Designing a minibinder for a PAS domain-containing protein

Target, a PAS domain-containing protein from the Rhizobium/Agrobacterium group (possibly one domain of it): MVDSGVMMTDSSLRQRYVDMRSGGFYAWDVIANVFWADEVFAGIMGFSPSELNEGLPAERMMSIIHEDDAPHVAEAINNSIFAGEPFEMVYRVKRGDLYVTVTEIGKCYRYKDGVATLFSGVVFESGRSDGAAIASNANLPETGRSS

Starting minibinder, 94 residues: SGLSVEQIMRRMLRRQARQMGRTAIEKNSEKNGFSLSDDIEERLVDYGMALVDELLDENPDATLQEAHEHWKREVLPSGDKETFIRLAEKAPAR

Folding the sequences together gives this model.
């Protein structure tokens, strides 16, 4: 295949870069199980700023993830922590009556004596649907579409 | 099939609590000038994990910090070799 000088379209790269710059940041104190995030994160994921200002347990963050995606997201976080590798996933979250597809990029940034202490990253909205969202990068067979 | 989110999160907490406990045993042993065989150390860790499991059964919302503090209060007060060996002997059967 003849490469015309671009391995990937410039518009595709620019769109991904712009989407990530609109991302909401978060940090998870793994020891204390306190999740903190900025207002952009709150808007994307559907939390009130006051909730996030007080800190939330990770289980509360998991509770808004589409039920078919949530166990896979939890396993991927687990694998990222114990393998020491970046977490990258696309998954669906409930925001009111809508499912919003988000892309999350994060990793554990601090370990002490082999124990994860700080996990942090960014989430950005990468699609919307009426609840039939497809988790394209979750490695899930999309045979589970129910609606 | 597979595990629920709650089960996955508990497994993650338990794995980290286990590592924290092992590290605490090793640091205490070094500080006090003794060592344990690998078998005794692993059994002592198992004993501590039974305590963590009891805490989680009573308080599923316990944090990793709370689990480790509970573990330390029950395992490390004396921290001497004879006590560690005796506690290891109380570990649940595998």

The site on the target includes a helical surface, with Met62, Ala70, Pro71, Ala74, Glu75, Asn78 and Phe82, and a region of loops and strands, with Ile31 to Asn33 and Asp113 to Ala116. Helix 1 of the binder lies across both, while the start of its helix 3 meets target Ile31. All structures here are predictions, and every effect on binding is computed from them rather than measured. Each variant is made from and compared with the reference, the best design so far. Substitutions always refer to the binder.

1. Q: Binder Thr23, in helix 1, rests against target Asp113. What does Thr23Tyr do?

A: The variant ranks far lower. The tyrosine hydrogen-bonds to Asp113, and binder Met12 gains contact with target Trp28. However, binder Lys27 loses its salt bridge to Asp113, and binder Gln19 leaves target Val115. The bulky ring may displace interactions worth more than those it adds.

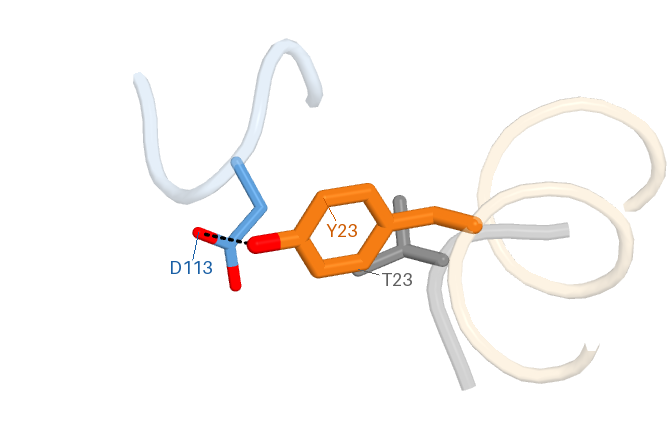
Thr23Tyr beside target Asp113, with the old side chain gray, the new one orange and the target residue blue. Each close-up shows one of several predicted models, with close polar atoms joined by dashes; the text goes by what most predictions agree on, which may be fewer bonds.

2. Q: Binder Lys27, one turn further along, forms a salt bridge with target Asp113. How does Lys27His fare?

A: By the model, it is far less likely to bind, and no reliable placement emerges. Histidine is shorter and mostly uncharged at neutral pH, so it probably cannot sustain the pairing with aspartate.

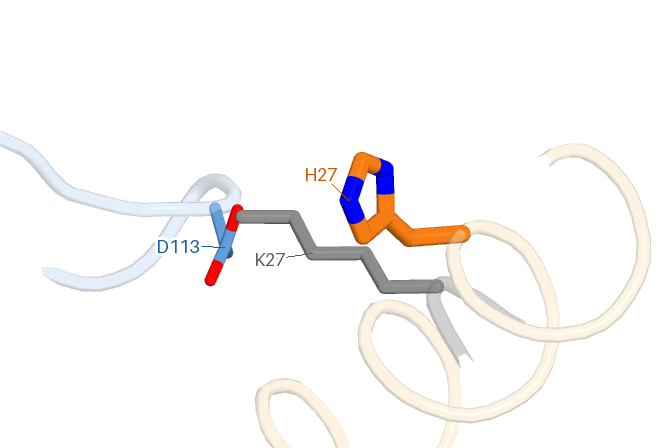
Lys27His with target Asp113.

3. Q: Binder Leu3, in a loop, grazes target Pro71. In helix 1, Gln16 touches target Phe82, Val115 and Ala116, hydrogen-bonding to the Ala116 backbone, and Thr23 meets target Asp113. What follows from Leu3Trp/Gln16Phe/Thr23Gln?

A: The combination is expected to hurt greatly. The complex is too uncertain for new contacts to be read. A phenylalanine side chain cannot make glutamine's hydrogen bond, which is one plausible cause, but the three effects cannot be separated.

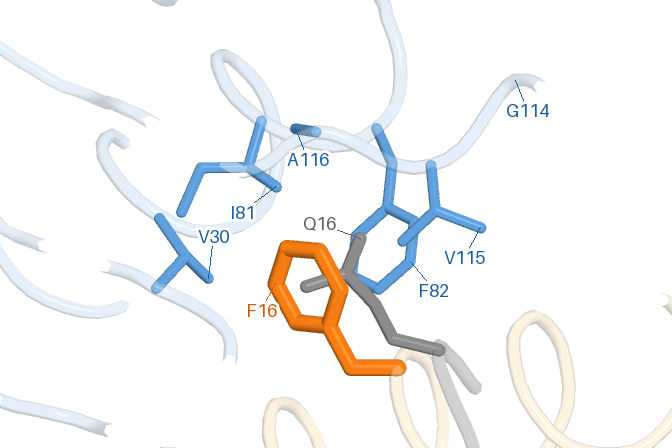
Gln16Phe among target residues including Phe82, Val115 and Ala116.

4. Q: Binder Leu64, in helix 3, lies against target Ile31. What is the effect of Leu64His?

A: This variant falls far lower in rank, with no dependable binding geometry. A polar ring is probably a poor replacement for leucine against the hydrocarbon side chain of isoleucine.

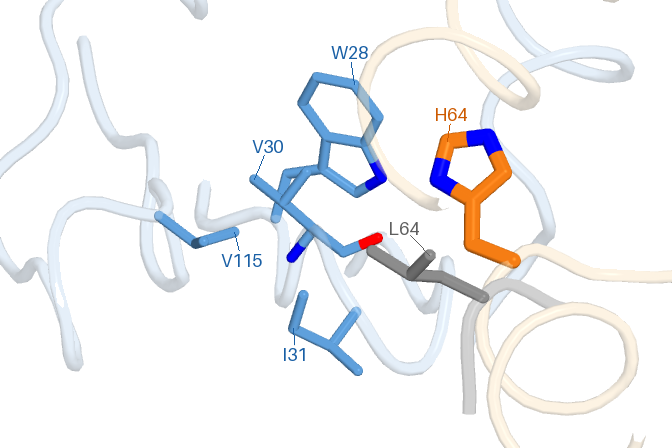
Leu64His with target Trp28, Val30, Ile31 and Val115.

5. Q: Binder Met9, in helix 1, only brushes target Ala58 and Glu59. How does Met9Phe compare?

A: It ranks higher and becomes the reference. The ring settles against target Ala58, Met62 and Ala74, and binder Val5 now reaches Ala74 too. A broad, rigid side chain seems to fill a hydrophobic patch that the flexible methionine leaves largely unused.

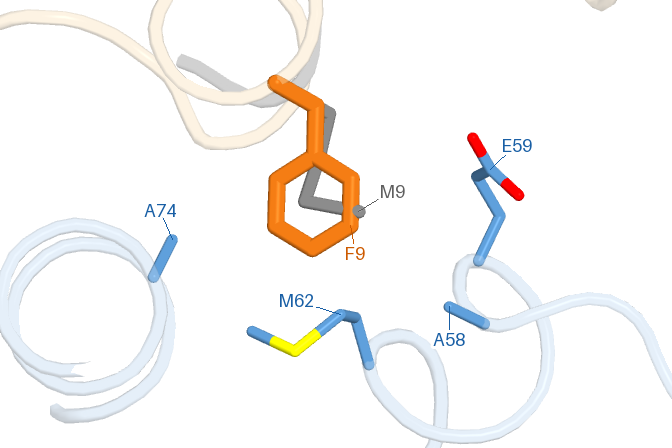
Met9Phe with target Ala58, Glu59, Met62 and Ala74.

6. Q: Binder Leu3, in the loop before helix 1, makes only glancing contact with target Pro71. What happens with Leu3Glu?

A: The substitution is expected to help, and it is carried forward. The new glutamate sits near target Glu75, a like charge, so the contacts do not explain the gain. A polar residue may simply suit this peripheral position better.

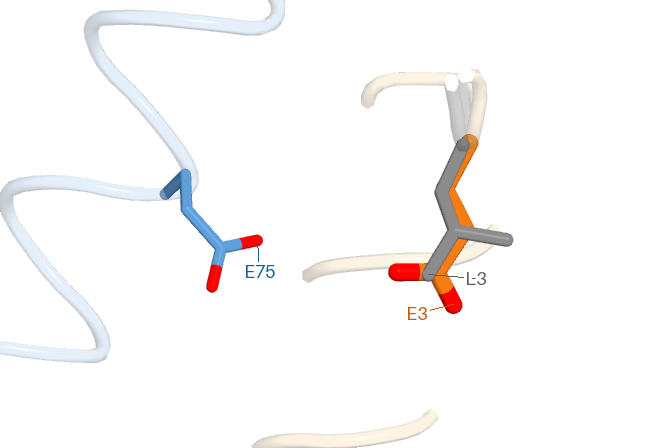
Leu3Glu with target Glu75.

7. Q: Binder Thr23 touches target Asp113, while binder loop residues Asp61 and Pro77 have no consistent target contact. Where does Thr23Val/Asp61Ser/Pro77Ala stand?

A: It is more likely to bind, by the model, and all three substitutions enter the reference. Valine keeps the contact with Asp113, and binder Gln19 gains a hydrogen bond to that residue's backbone. Being about threonine's size, valine may fit where tyrosine disturbs its neighbours, but no single substitution can be credited.

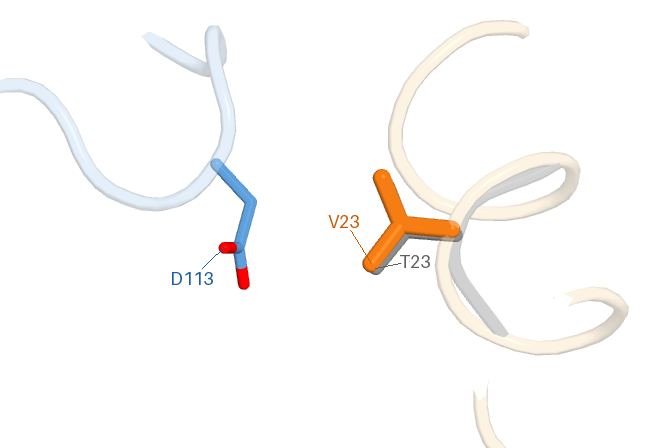
Thr23Val with target Asp113.

8. Q: In binder helix 1, Ile8 contacts target Pro71, Ala74 and Glu75, Arg11 pairs with target Glu75, and Gln16 hydrogen-bonds to the target's Ala116 backbone. What does Ile8Met/Arg11His/Gln16Phe do?

A: It ranks far lower. The binder adopts a different pose, with its Met8 against target Tyr17, Met20 and Arg21, and its Phe16 against target Phe25, Ala27 and Trp36 to Asp38. The histidine finds no steady partner. Together, the substitutions probably remove too much of what favors the original arrangement.

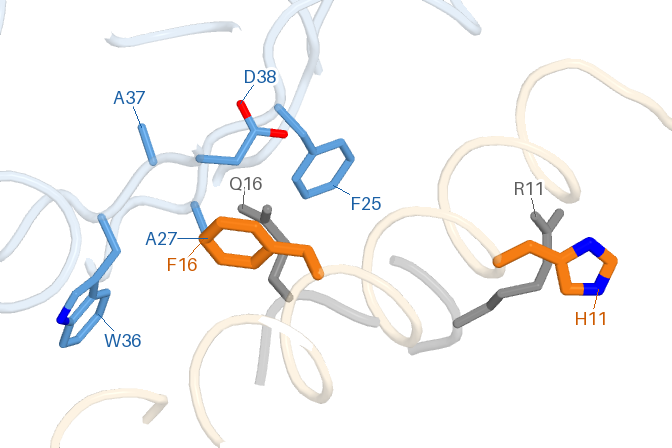
Gln16Phe and Arg11His, with the old binder laid onto the new pose, and target Phe25, Ala27, Trp36, Ala37 and Asp38.

9. Q: Binder Arg15 leans on target Phe82, binder Gln19 touches target Val115 and hydrogen-bonds to the Asp113 backbone, and binder Leu64 meets target Ile31. How does Arg15Asn/Gln19Met/Leu64Pro fare?

A: The model makes it much less likely to bind. The asparagine still touches Phe82, the methionine contacts Phe82 and Val115, and the proline stays on Ile31. Yet the Asp113 hydrogen bond is gone, and binder Val5, Ile8 and Gln16 lose target Ala74, Glu75 and Val115, respectively. Helix 1 may sit less snugly, though the responsible substitution is not isolated.

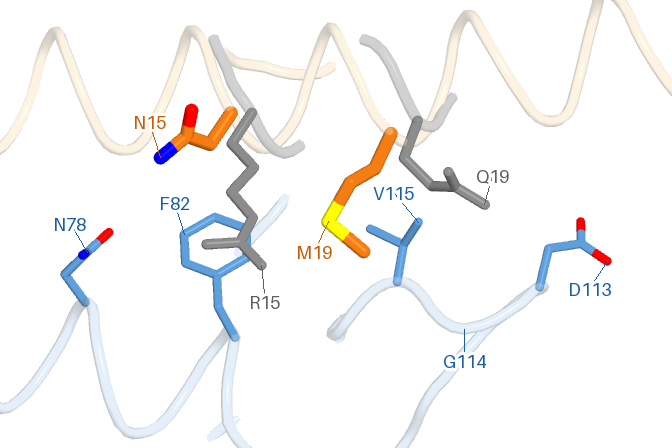
Gln19Met and Arg15Asn with target Asn78, Phe82, Asp113, Gly114 and Val115.

10. Q: Binder Thr63, just before helix 3, touches target Ala32 and Asn33. Binder Leu64 and Gln65 contact target Ile31, the glutamine also through a hydrogen bond between backbones. What comes of Thr63Gln/Leu64Gly/Gln65Trp?

A: The set is expected to hurt severely, and the binder cannot be placed with confidence. Glycine removes the leucine side chain and tends to destabilize helices, which is a plausible cause, although either larger neighbour could contribute.

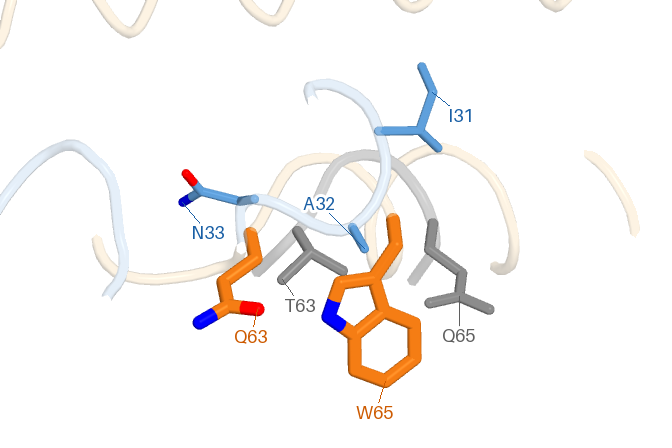
Thr63Gln and Gln65Trp with target Ile31, Ala32 and Asn33.

11. Q: Binder Leu64 makes a hydrophobic contact with target Ile31. How does Leu64Tyr compare?

A: Its rank is far lower. The tyrosine touches target Ile31 and Val115, and binder Met12 gains target Trp28, so the contacts alone do not explain the drop. Taken with the histidine result, this suggests that leucine's branched aliphatic shape fits better than a ring bearing a polar group.

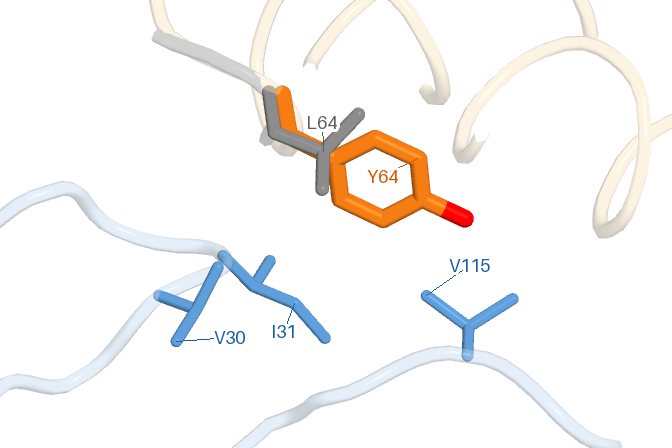
Leu64Tyr with target Val30, Ile31 and Val115.

12. Q: Binder Ile8 sits against target Pro71, Ala74 and Glu75. What is the effect of Ile8His?

A: The variant is less likely to bind, by the model. Histidine keeps those contacts and adds a backbone-mediated hydrogen bond with target Asn78, while binder Met12 reaches target Trp28. Meanwhile, target Glu75 loses its salt bridge with binder Arg11 and its closeness to binder Glu3. The polar ring may suit the proline and alanine surface poorly and unsettle nearby side chains.

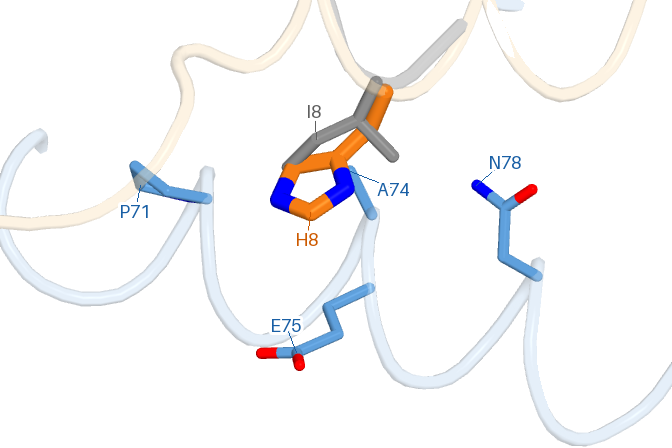
Ile8His with target Pro71, Ala74, Glu75 and Asn78.

13. Q: Binder Arg11, in helix 1, forms a salt bridge with target Glu75. What does Arg11Met do?

A: It is expected to hurt a great deal. Methionine is uncharged and makes no lasting target contact. The missing salt bridge may contribute, but one substitution cannot distinguish the cost of removing arginine from that of adding methionine.

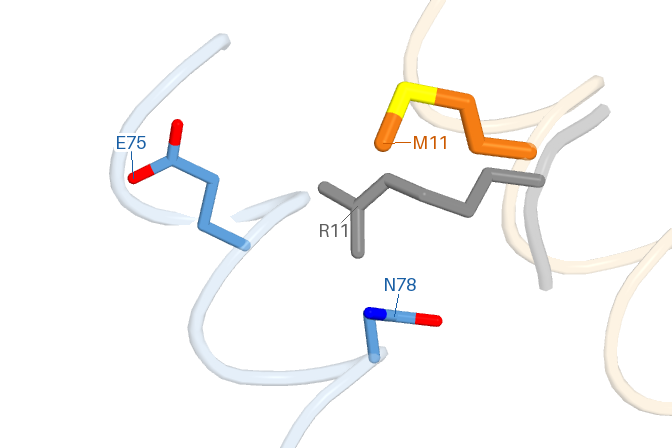
Arg11Met with target Glu75 and Asn78.

14. Q: Arg11Asn replaces the same partner of target Glu75 with a short, neutral amide. Where does it rank?

A: It ranks about level with the reference, which stays unchanged. Asparagine has no steady target contact, so the salt bridge is not indispensable. Binder Glu3 also no longer lies close to target Glu75, and relief of that repulsion may offset the lost attraction.

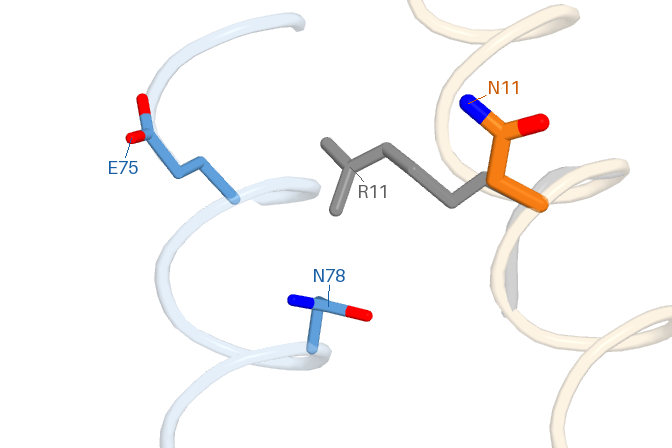
Arg11Asn with target Glu75 and Asn78.

15. Q: What happens when Arg11His, on its own, replaces the arginine paired with target Glu75?

A: By the model, binding becomes far less likely. Histidine does not engage the target consistently. As with methionine, the salt bridge disappears while binder Glu3 remains near target Glu75, which may leave their repulsion uncompensated.

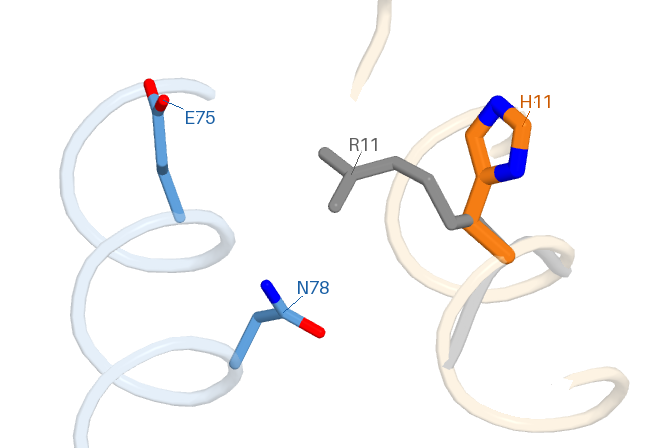
Arg11His with target Glu75 and Asn78.

16. Q: Binder Ile8 touches target Pro71, Ala74 and Glu75. In the reference, binder Phe9 covers target Trp28, Ala58, Met62 and Ala74, and binder Arg15 rests on target Phe82. How does Ile8Leu/Phe9Met/Arg15Tyr fare?

A: It ranks much lower, and no trustworthy complex is predicted. Restoring methionine undoes the gain of variant 5 and probably vacates the hydrophobic patch, but the other two substitutions may share responsibility.

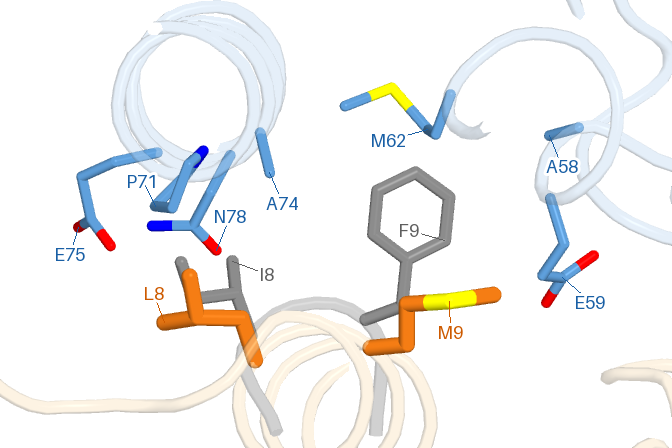
Ile8Leu and Phe9Met, with the variant laid onto the earlier design's pose, among target residues including Ala58, Met62, Pro71 and Ala74.

The best design overall is variant 7, which carries Leu3Glu/Met9Phe/Thr23Val/Asp61Ser/Pro77Ala. It ranks far higher than the start, and its interface is predicted with confidence.

Final sequence: SGESVEQIFRRMLRRQARQMGRVAIEKNSEKNGFSLSDDIEERLVDYGMALVDELLDENPSATLQEAHEHWKREVLASGDKETFIRLAEKAPAR

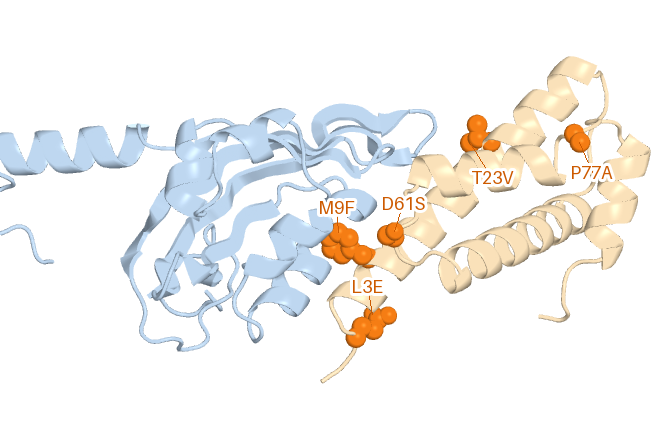
The whole final complex, with the target pale blue, the binder pale orange and the side chains that differ from the start as orange spheres.

The predictions favor a binder whose first helix presents hydrophobic side chains to the target's helical surface. Binder Val5, Ile8 and Phe9 cover the area around target Met62, Pro71 and Ala74, with phenylalanine at position 9 giving the most readily explained gain. Binder Met12 and Arg15 continue the packing over target Phe82, though neither is tested alone.

Further along, the favored interface is more polar. Binder Gln16 and Gln19 hydrogen-bond to the target backbone, and every variant replacing either ranks far lower, although always alongside other substitutions. Near target Asp113, the model prefers a small residue such as valine or threonine at binder position 23 and a positively charged lysine at 27. In helix 3, it favors leucine at 64 against target Ile31, beside the backbone hydrogen bond of binder Gln65. Opposite target Glu75, binder position 11 accepts arginine or asparagine, and is best considered together with the favored glutamate at position 3.

The predictions argue against histidine at binder positions 8, 11, 27 and 64, methionine at 11, and tyrosine at 23 or 64. They also caution against choosing a side chain just for its added contacts, since both of those tyrosines make new ones and still rank far lower.